# Fitting a nanobody to a helical surface of a UPF0122 protein

A protein surface that mixes oily and polar side chains poses a double problem: a partner must cover the nonpolar groups without stranding charges or hydrogen-bonding groups away from water. The helical site considered here, on the UPF0122 protein DER71_101219 from Halanaerobium, sets leucines and aromatic rings among lysines, an aspartate and an asparagine. The binder is a 119-residue nanobody. All structures and binding effects are model predictions, and experiments might show otherwise.

Target sequence: MLNKTLKISMLFDFYGNLLTKKQQSIVESYFYNDLSLAEIAENIGISRQGVYDHLQRSEKSLEEYEEKLGLVKKYKDLRNNINQLEEILRNDEMLNNNNREEVMDKLEYIKSIL

Starting nanobody: QVQLQESGGGLVQAGGSLRLSCAASGYTVSSRPNGWYRQAPGKEREFVAAISFSGNTVYADSVKGRFTISRDNAKNTVYLQMNSLKPEDTAVYYCAALSPISRSGKNYWGQGTQVTVSS

Here is the predicted structure of the unmutated complex.
């Protein structure tokens, strides 16, 4: 339940724009704005069951997009490898001040565009 | 810098076909997912299709079975083959290079190409 909410929020960060606008609104209302199914149903003028069905379809779509596209996995792998490289560079006695600063600057730039 | 240029749009009768092309520069098309989106007049932009790093594809329900996304790595180009076109497919079609960090990064967009499907 908490793990599901965190998982869906992560997937939505990467794939929300692949959902329809109606689905985006419903997912945002439920997972980011913490509205109940009843509140969402009243706001958009459909039944509570209709909101639930849209959420289930949206969750399934988000999971399928990650299965096929792999953006979340790629992001996590890239970030982990960059962090490991930073640790190696901080501990490497062969680096001097000039090349260490240059390498760290390039790593920070890469992290800023992930 | 990443640049995307769409081409291949035009006027076509319902039931016809078009192939859109997206020439990419500033990156290799296999290095990130690429997608197609479309925007009809007075409507919000909607997802159409995407192709992954490894060539897996996903499609919006409204185009499944009729549209095919593909790419040619040698030409650094992404394609959208559109078959069995309907008037509802009329829109400006945009190519996108999807960011692996969409939560903090930007997708790159082309300028769009008009597709008009007459009844």
């Amino acid at each position: 339940m908490l793990n599901k909410t965190l998982k869906i929020s992560m997937l939505f960060d990467f794939y929300g724009n692949l959902l329809t606008k109606k689905q985006q609104s419903i997912v945002e209302s439920y997972f980011y704005n913490d509205l109940s199914l009843a509140e969402i149903a009243e706001n958009i003028g459909i039944s509570r069951q209709g909101v639930y069905d849209h959420l289930q379809r949206s969750e399934k779509s988000l999971e399928e997009y990650e299965e096929k596209l792999g953006l979340v996995k790629k992001y996590k792998d890239l970030r982990n490898n960059i962090n490991q490289l930073e640790e190696i560079l901080r501990n490497d006695e062969m680096l001097n001040n000039n090349n260490r600063e240059e390498v760290m600057d390039k790593l920070e730039y890469i992290k800023s565009i992930l | 810098q990443v640049q995307l240029q769409e081409s291949g749009g035009g006027l076509v009768q319902a039931g016809g076909s078009l192939r859109l092309s997206c020439a990419a520069s500033g990156y290799t098309v296999s290095s990130r997912p690429n997608g197609w989106y479309r925007q009809a007049p007075g409507k919000e932009r909607e997802f159409v299709a995407a192709i992954s790093f490894s060539g897996n594809t996903v499609y919006a329900d409204s185009v499944k079975g009729r549209f095919t996304i593909s790419r040619d790595n040698a030409k650094n180009t992404v394609y959208l083959q559109m078959n069995s076109l309907k008037p509802e497919d009329t829109a400006v079609y945009y190519c996108a290079a999807l960011s692996p960090i969409s939560r903090s990064g930007k997708n790159y967009w082309g300028q769009g190409t008009q597709v008009t499907v007459s009844s």

Numbering runs sequentially along each chain rather than by an antibody scheme, and residues belong to the nanobody unless marked as the target's. Each step mutates the reference, the best design so far.

## Step 1: S52→K and P100→L

S52 in CDR2 rests against target L69, while P100 in CDR3 grazes target F14, L71, K74 and Y75. With S52→K and P100→L, the modelled complex seems far more loosely bound, and both are dropped. No reliable pose emerges. A long, charged side chain beside a leucine may be costly, but either mutation could be responsible.

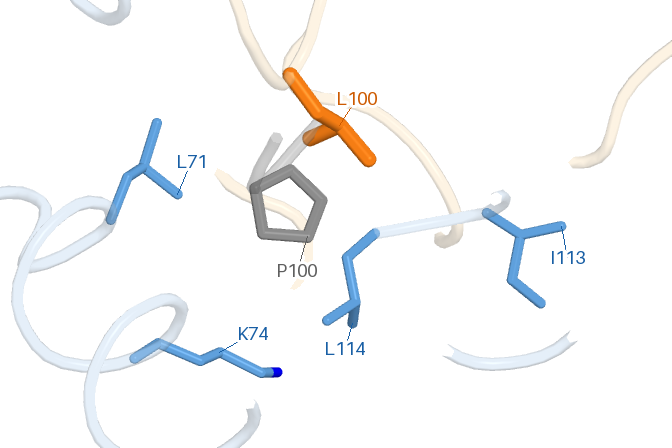
P100→L with target L71, K74, I113 and L114, showing the old side chain in gray, the new in orange and target residues in blue. Here and below, any dashes link polar atoms that lie close in one sampled model; a bond that most other predictions lack is treated as absent in the text.

## Step 2: S99→F

S99 in CDR3 just reaches target L71. The S99→F variant is predicted to bind about as strongly, so the reference stands. The ring finds no steady partner, and nearby contacts reshuffle: I101 gains target D13 and loses target L114, while R103 leaves target D13.

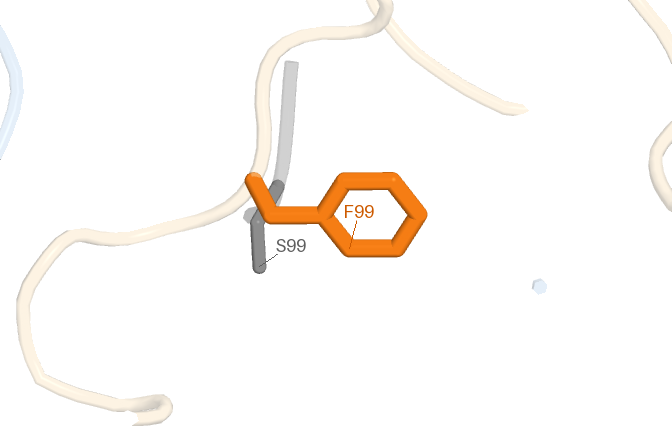
S99→F, with no target residue close enough to be drawn.

## Step 3: V58→W

V58 in CDR2 nestles among target Y65, K68 and L69. Relative to the reference, V58→W is predicted to strongly disfavor complex formation, and valine stays. The variant cannot be placed with confidence. A space that suits valine probably cannot accommodate an indole ring.

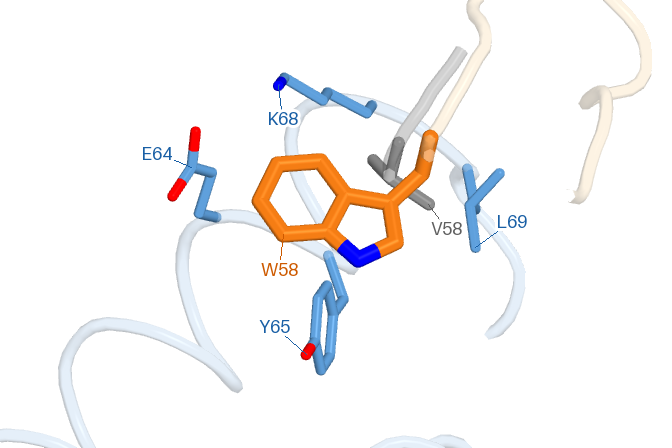
V58→W with target E64, Y65, K68 and L69.

## Step 4: S102→W and N107→Y

In CDR3, S102 brushes target D13 and F14, and N107 brushes target N17. With S102→W and N107→Y, the computed complex seems about as tightly bound, and neither is kept. W102 lies against target Y75 and Y107 against target N17, while I101 loses target L114. The added aromatic contact apparently brings no net benefit.

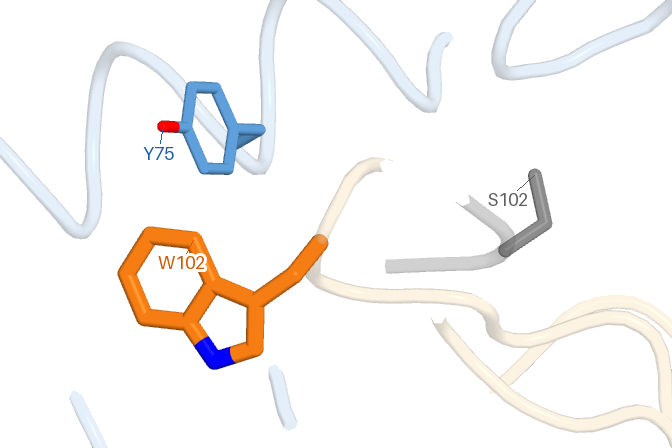
S102→W with target Y75, the old binder laid onto the new pose.

## Step 5: P33→E

P33 in CDR1 sits against target L71. The P33→E variant is expected to bind less strongly and is set aside. Its pose is uncertain, but a plausible cost is stripping water from a carboxylate beside a leucine, which offers no hydrogen bond in return.

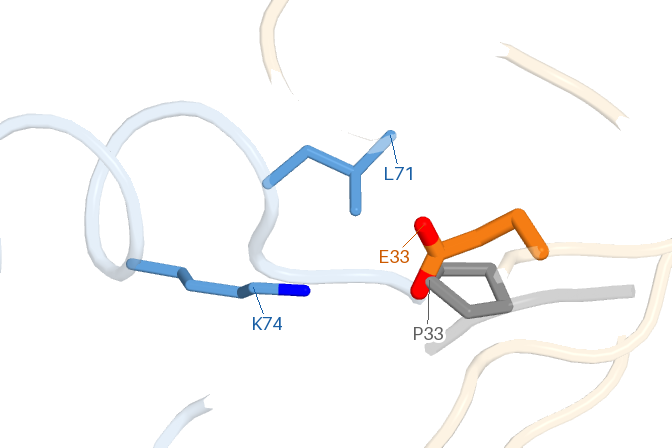
P33→E with target L71 and K74.

## Step 6: N107→S

N107 in CDR3 makes only glancing contact with target N17. In the model, N107→S leaves complex formation essentially unaffected, and the reference holds. Serine has no lasting contact, although the S31 backbone gains a hydrogen bond to target K74. Position 107 appears peripheral, consistent with step 4.

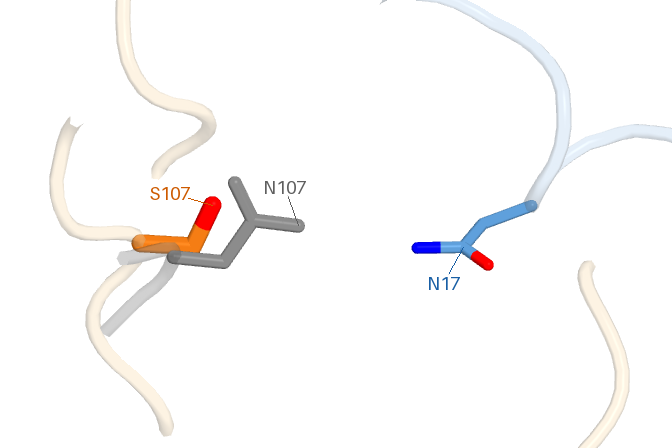
N107→S with target N17.

## Step 7: I101→G

I101 in CDR3 leans on target Y75, I113 and L114. With I101→G, the predicted complex seems about as tightly bound, and isoleucine remains. Glycine only skims target F14, Y75 and L114. Elsewhere, the S31 backbone bonds to target K74, P33 gains target L69, and F53 loses target L71. Either the isoleucine contributes little or these adjustments compensate.

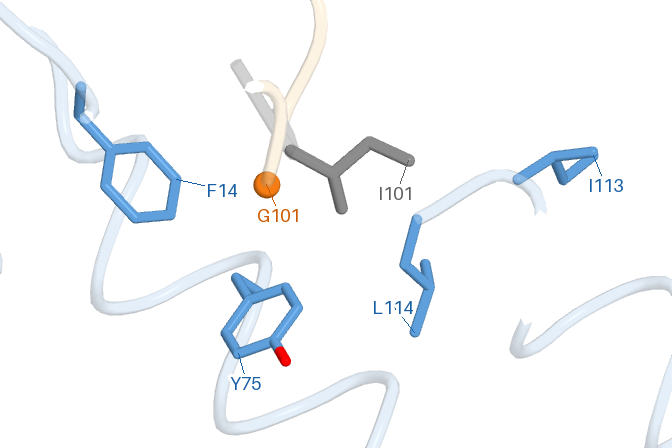
I101→G with target F14, Y75, I113 and L114.

## Step 8: S54→D and P100→I

S54 in CDR2 has no steady partner, and P100 lightly touches target F14, L71, K74 and Y75. The variant with S54→D and P100→I is predicted to bind more strongly and becomes the reference. The contacts do not explain why: D54 also lacks a steady partner, and I100 only grazes target F14 and L71. Neither mutation can be credited alone.

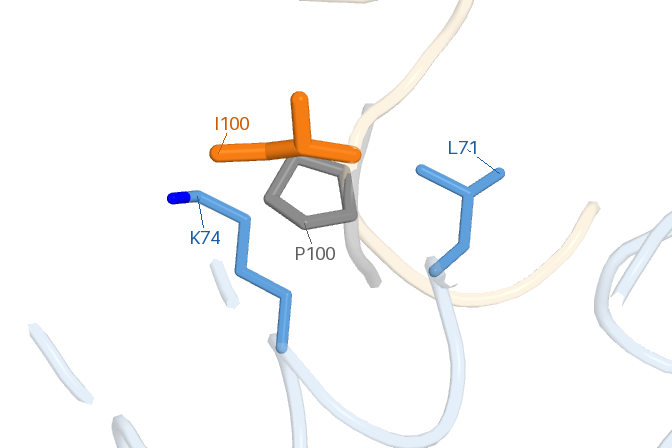
P100→I with target L71 and K74.

## Step 9: N56→Y and I101→T

N56 in CDR2 lies against target K68 and hydrogen-bonds to its backbone, while I101 contacts target I113 and L114. Together, N56→Y and I101→T are computed to disfavor complex formation, and both are discarded. Y56 still touches target K68 but lacks the hydrogen bond, and T101 meets target Y75 and L114. Since position 101 tolerates even glycine, the missing bond is the likelier cause.

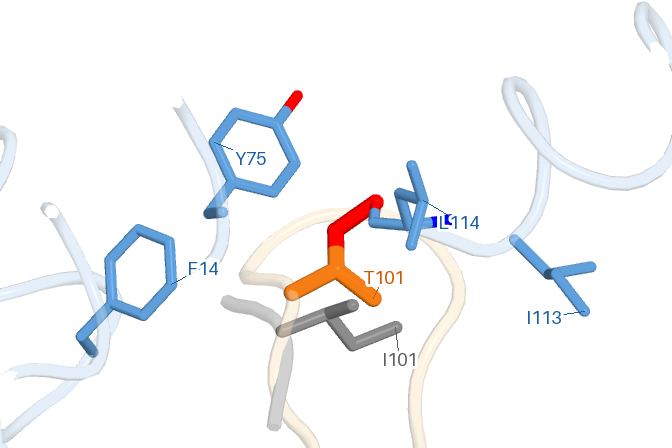
I101→T with target F14, Y75, I113 and L114.

## Step 10: P33→T and I51→L

P33 rests on target L71, and I51 in CDR2 scarcely reaches target L69. With P33→T and I51→L, the modelled complex seems about as tightly bound, leaving the reference unchanged. T33 settles against target L69, while L51 makes no steady contact. Small and uncharged, threonine may suit the leucines better than glutamate does.

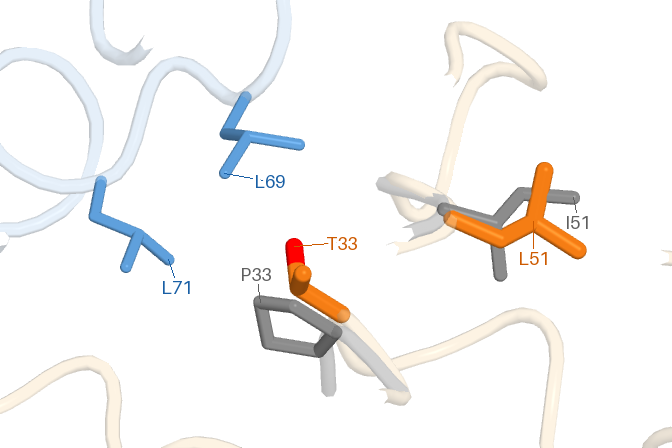
P33→T and I51→L with target L69 and L71.

## Step 11: I101→N

I101 offers a nonpolar surface to target I113 and L114. The I101→N variant is expected to bind about as strongly and is not retained. N101 meets target F14, S102 gains a hydrogen bond to the backbone of target D13, and A50 loses target L69. The loop seems able to trade contacts at little cost.

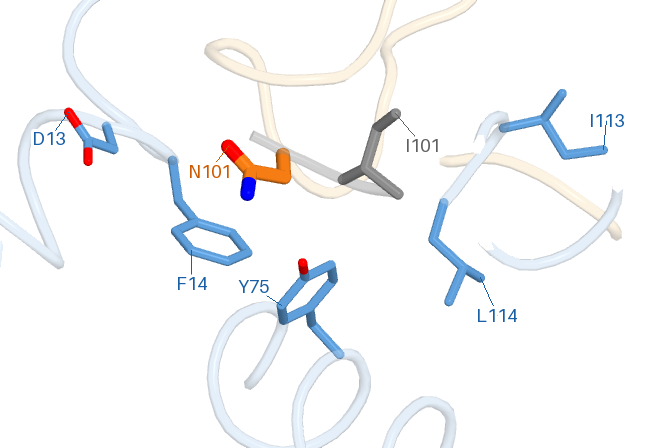
I101→N with target D13, F14, Y75, I113 and L114.

## Step 12: F53→Y

F53 in CDR2 covers target L71 and K74. Relative to the reference, F53→Y leaves predicted complex formation much the same, so phenylalanine stays. Tyrosine keeps both contacts, suggesting that the shared ring does the packing and the hydroxyl adds little.

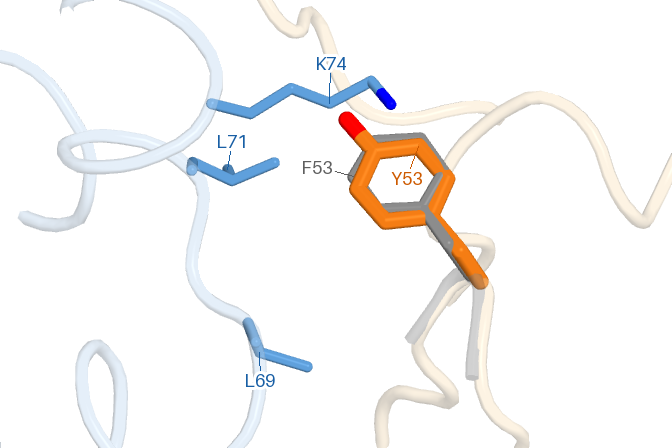
F53→Y with target L69, L71 and K74.

## Step 13: P33→L

P33 presents its compact ring to target L71. With P33→L, the computed complex seems more tightly bound, and L33 joins D54 and I100 in the reference. Leucine itself only brushes target L69 and L71. Y37 gains a hydrogen bond to the backbone of target N17, I100 packs against target F14 and I101 against target D13, while A50 and S52 lose target L69. Leucine may help by matching its nonpolar surroundings and letting the wider interface resettle.

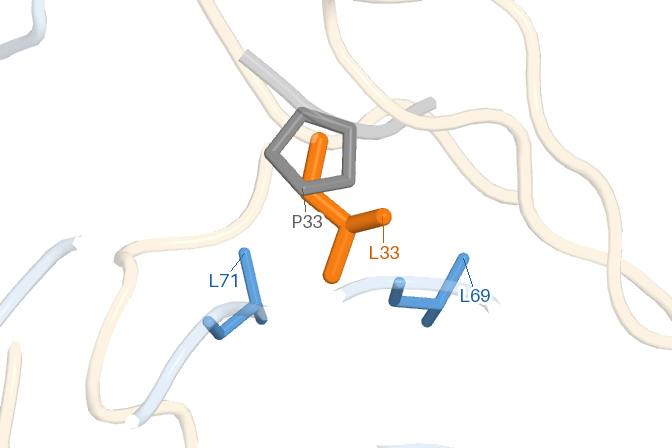
P33→L with target L69 and L71.

## Step 14: R32→Y and L33→N

In CDR1, R32 grazes target L114, and L33 grazes target L69 and L71. The variant with R32→Y and L33→N is predicted to bind less strongly and is dropped. Y32 has no steady contact, and N33 only skims target L71. A salt bridge from K64 to target E64 disappears, as does the packing of I100 on target F14 and I101 on target D13. An amide may suit the leucines poorly, though replacing the arginine could also matter.

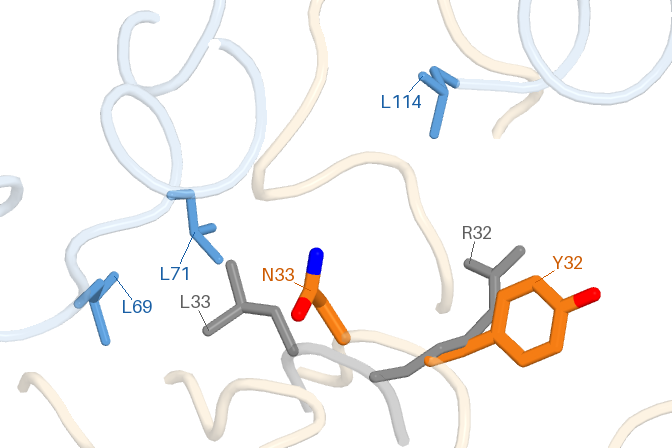
L33→N and R32→Y with target L69, L71 and L114.

## Step 15: I100→P

I100 now lies against target F14 and L71. Relative to the reference, I100→P is predicted to favor complex formation, and it is carried forward. The pose shifts, placing proline against target D13 and F14. L33 closes on target L71, S52 regains target L69, and the S99 backbone bonds to target N17. The K64 salt bridge is lost, along with the packing of I101 on target D13 and F14.

Proline's constrained backbone may favor this seating of CDR3. The gain in step 8 could therefore come from D54, or the preference at position 100 could depend on L33.

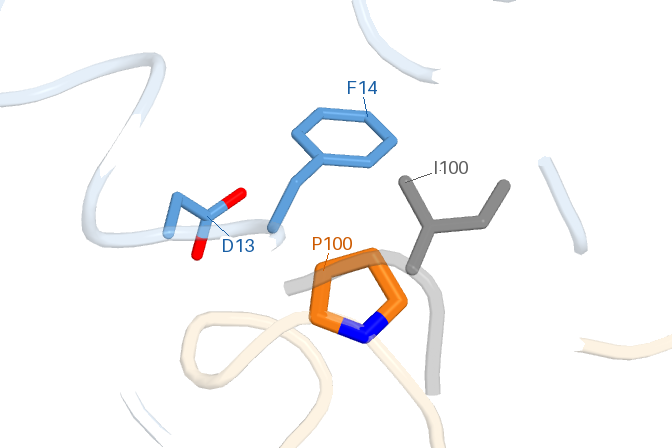
I100→P with target D13 and F14, the old binder laid onto the new pose.

## Step 16: P100→L

P100 rests on target D13 and F14. With P100→L alone, the modelled complex seems more loosely bound, and proline stays. Leucine contacts target F14 and L71, but the contacts just gained by L33, S52 and S99 vanish. I101 packs on target D13 again and the K64 salt bridge returns, while D61 approaches the like charge of target E64. Leucine apparently undoes the seating that proline supports, and it may share responsibility for the loss in step 1.

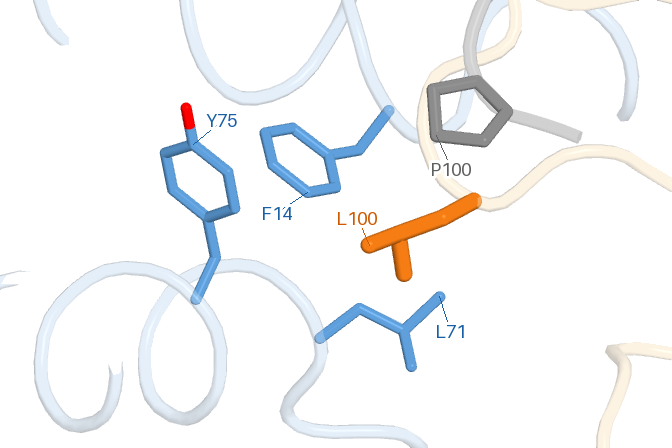
P100→L with target F14, L71 and Y75, the old binder laid onto the new pose.

## The resulting design

The best design of the series comes from step 15 and differs from the start by P33→L and S54→D. It is predicted to bind far more strongly than the start, with moderate confidence in the modelled interface.

Final nanobody: QVQLQESGGGLVQAGGSLRLSCAASGYTVSSRLNGWYRQAPGKEREFVAAISFDGNTVYADSVKGRFTISRDNAKNTVYLQMNSLKPEDTAVYYCAALSPISRSGKNYWGQGTQVTVSS

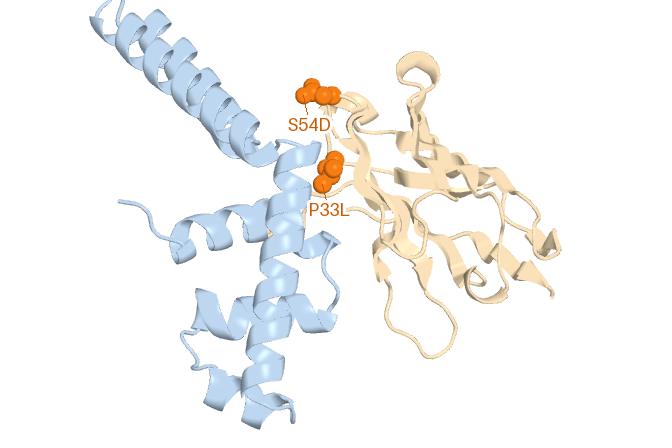
The whole final complex, with the target in pale blue, the binder in pale orange and the side chains that differ from the start as orange spheres.

## What this target wants from a binder

The predictions favor well-sized, uncharged side chains over target L69 and L71: leucine at 33, compact valine at 58, and phenylalanine or tyrosine at 53, with S52 alongside. In the framework, F47 covers target L18 and E44 meets target K21, though neither is varied here.

Hydrogen bonds complement this packing. N56 and Y37 reach the backbone of target K68 and N17, respectively. In CDR3, proline is favored at 100 when L33 and D54 are present. It lies on target D13 and F14, while the S99 backbone bonds to target N17, and S102 and the I101 backbone bond to target D13. I101 also contacts target F12 and G16. Positions 101 and 107 tolerate varied side chains, at least before the pose shifts, and D54 belongs to the favored combination without a clear structural role.

The predictions argue against tryptophan at 58, glutamate at 33 and leucine at 100. Paired mutations cast less certain doubt on lysine at 52, asparagine at 33 and tyrosine at 32 or 56. Extra aromatic bulk at the CDR3 positions tried brings no predicted gain, so fit and loop geometry appear to matter more than added surface.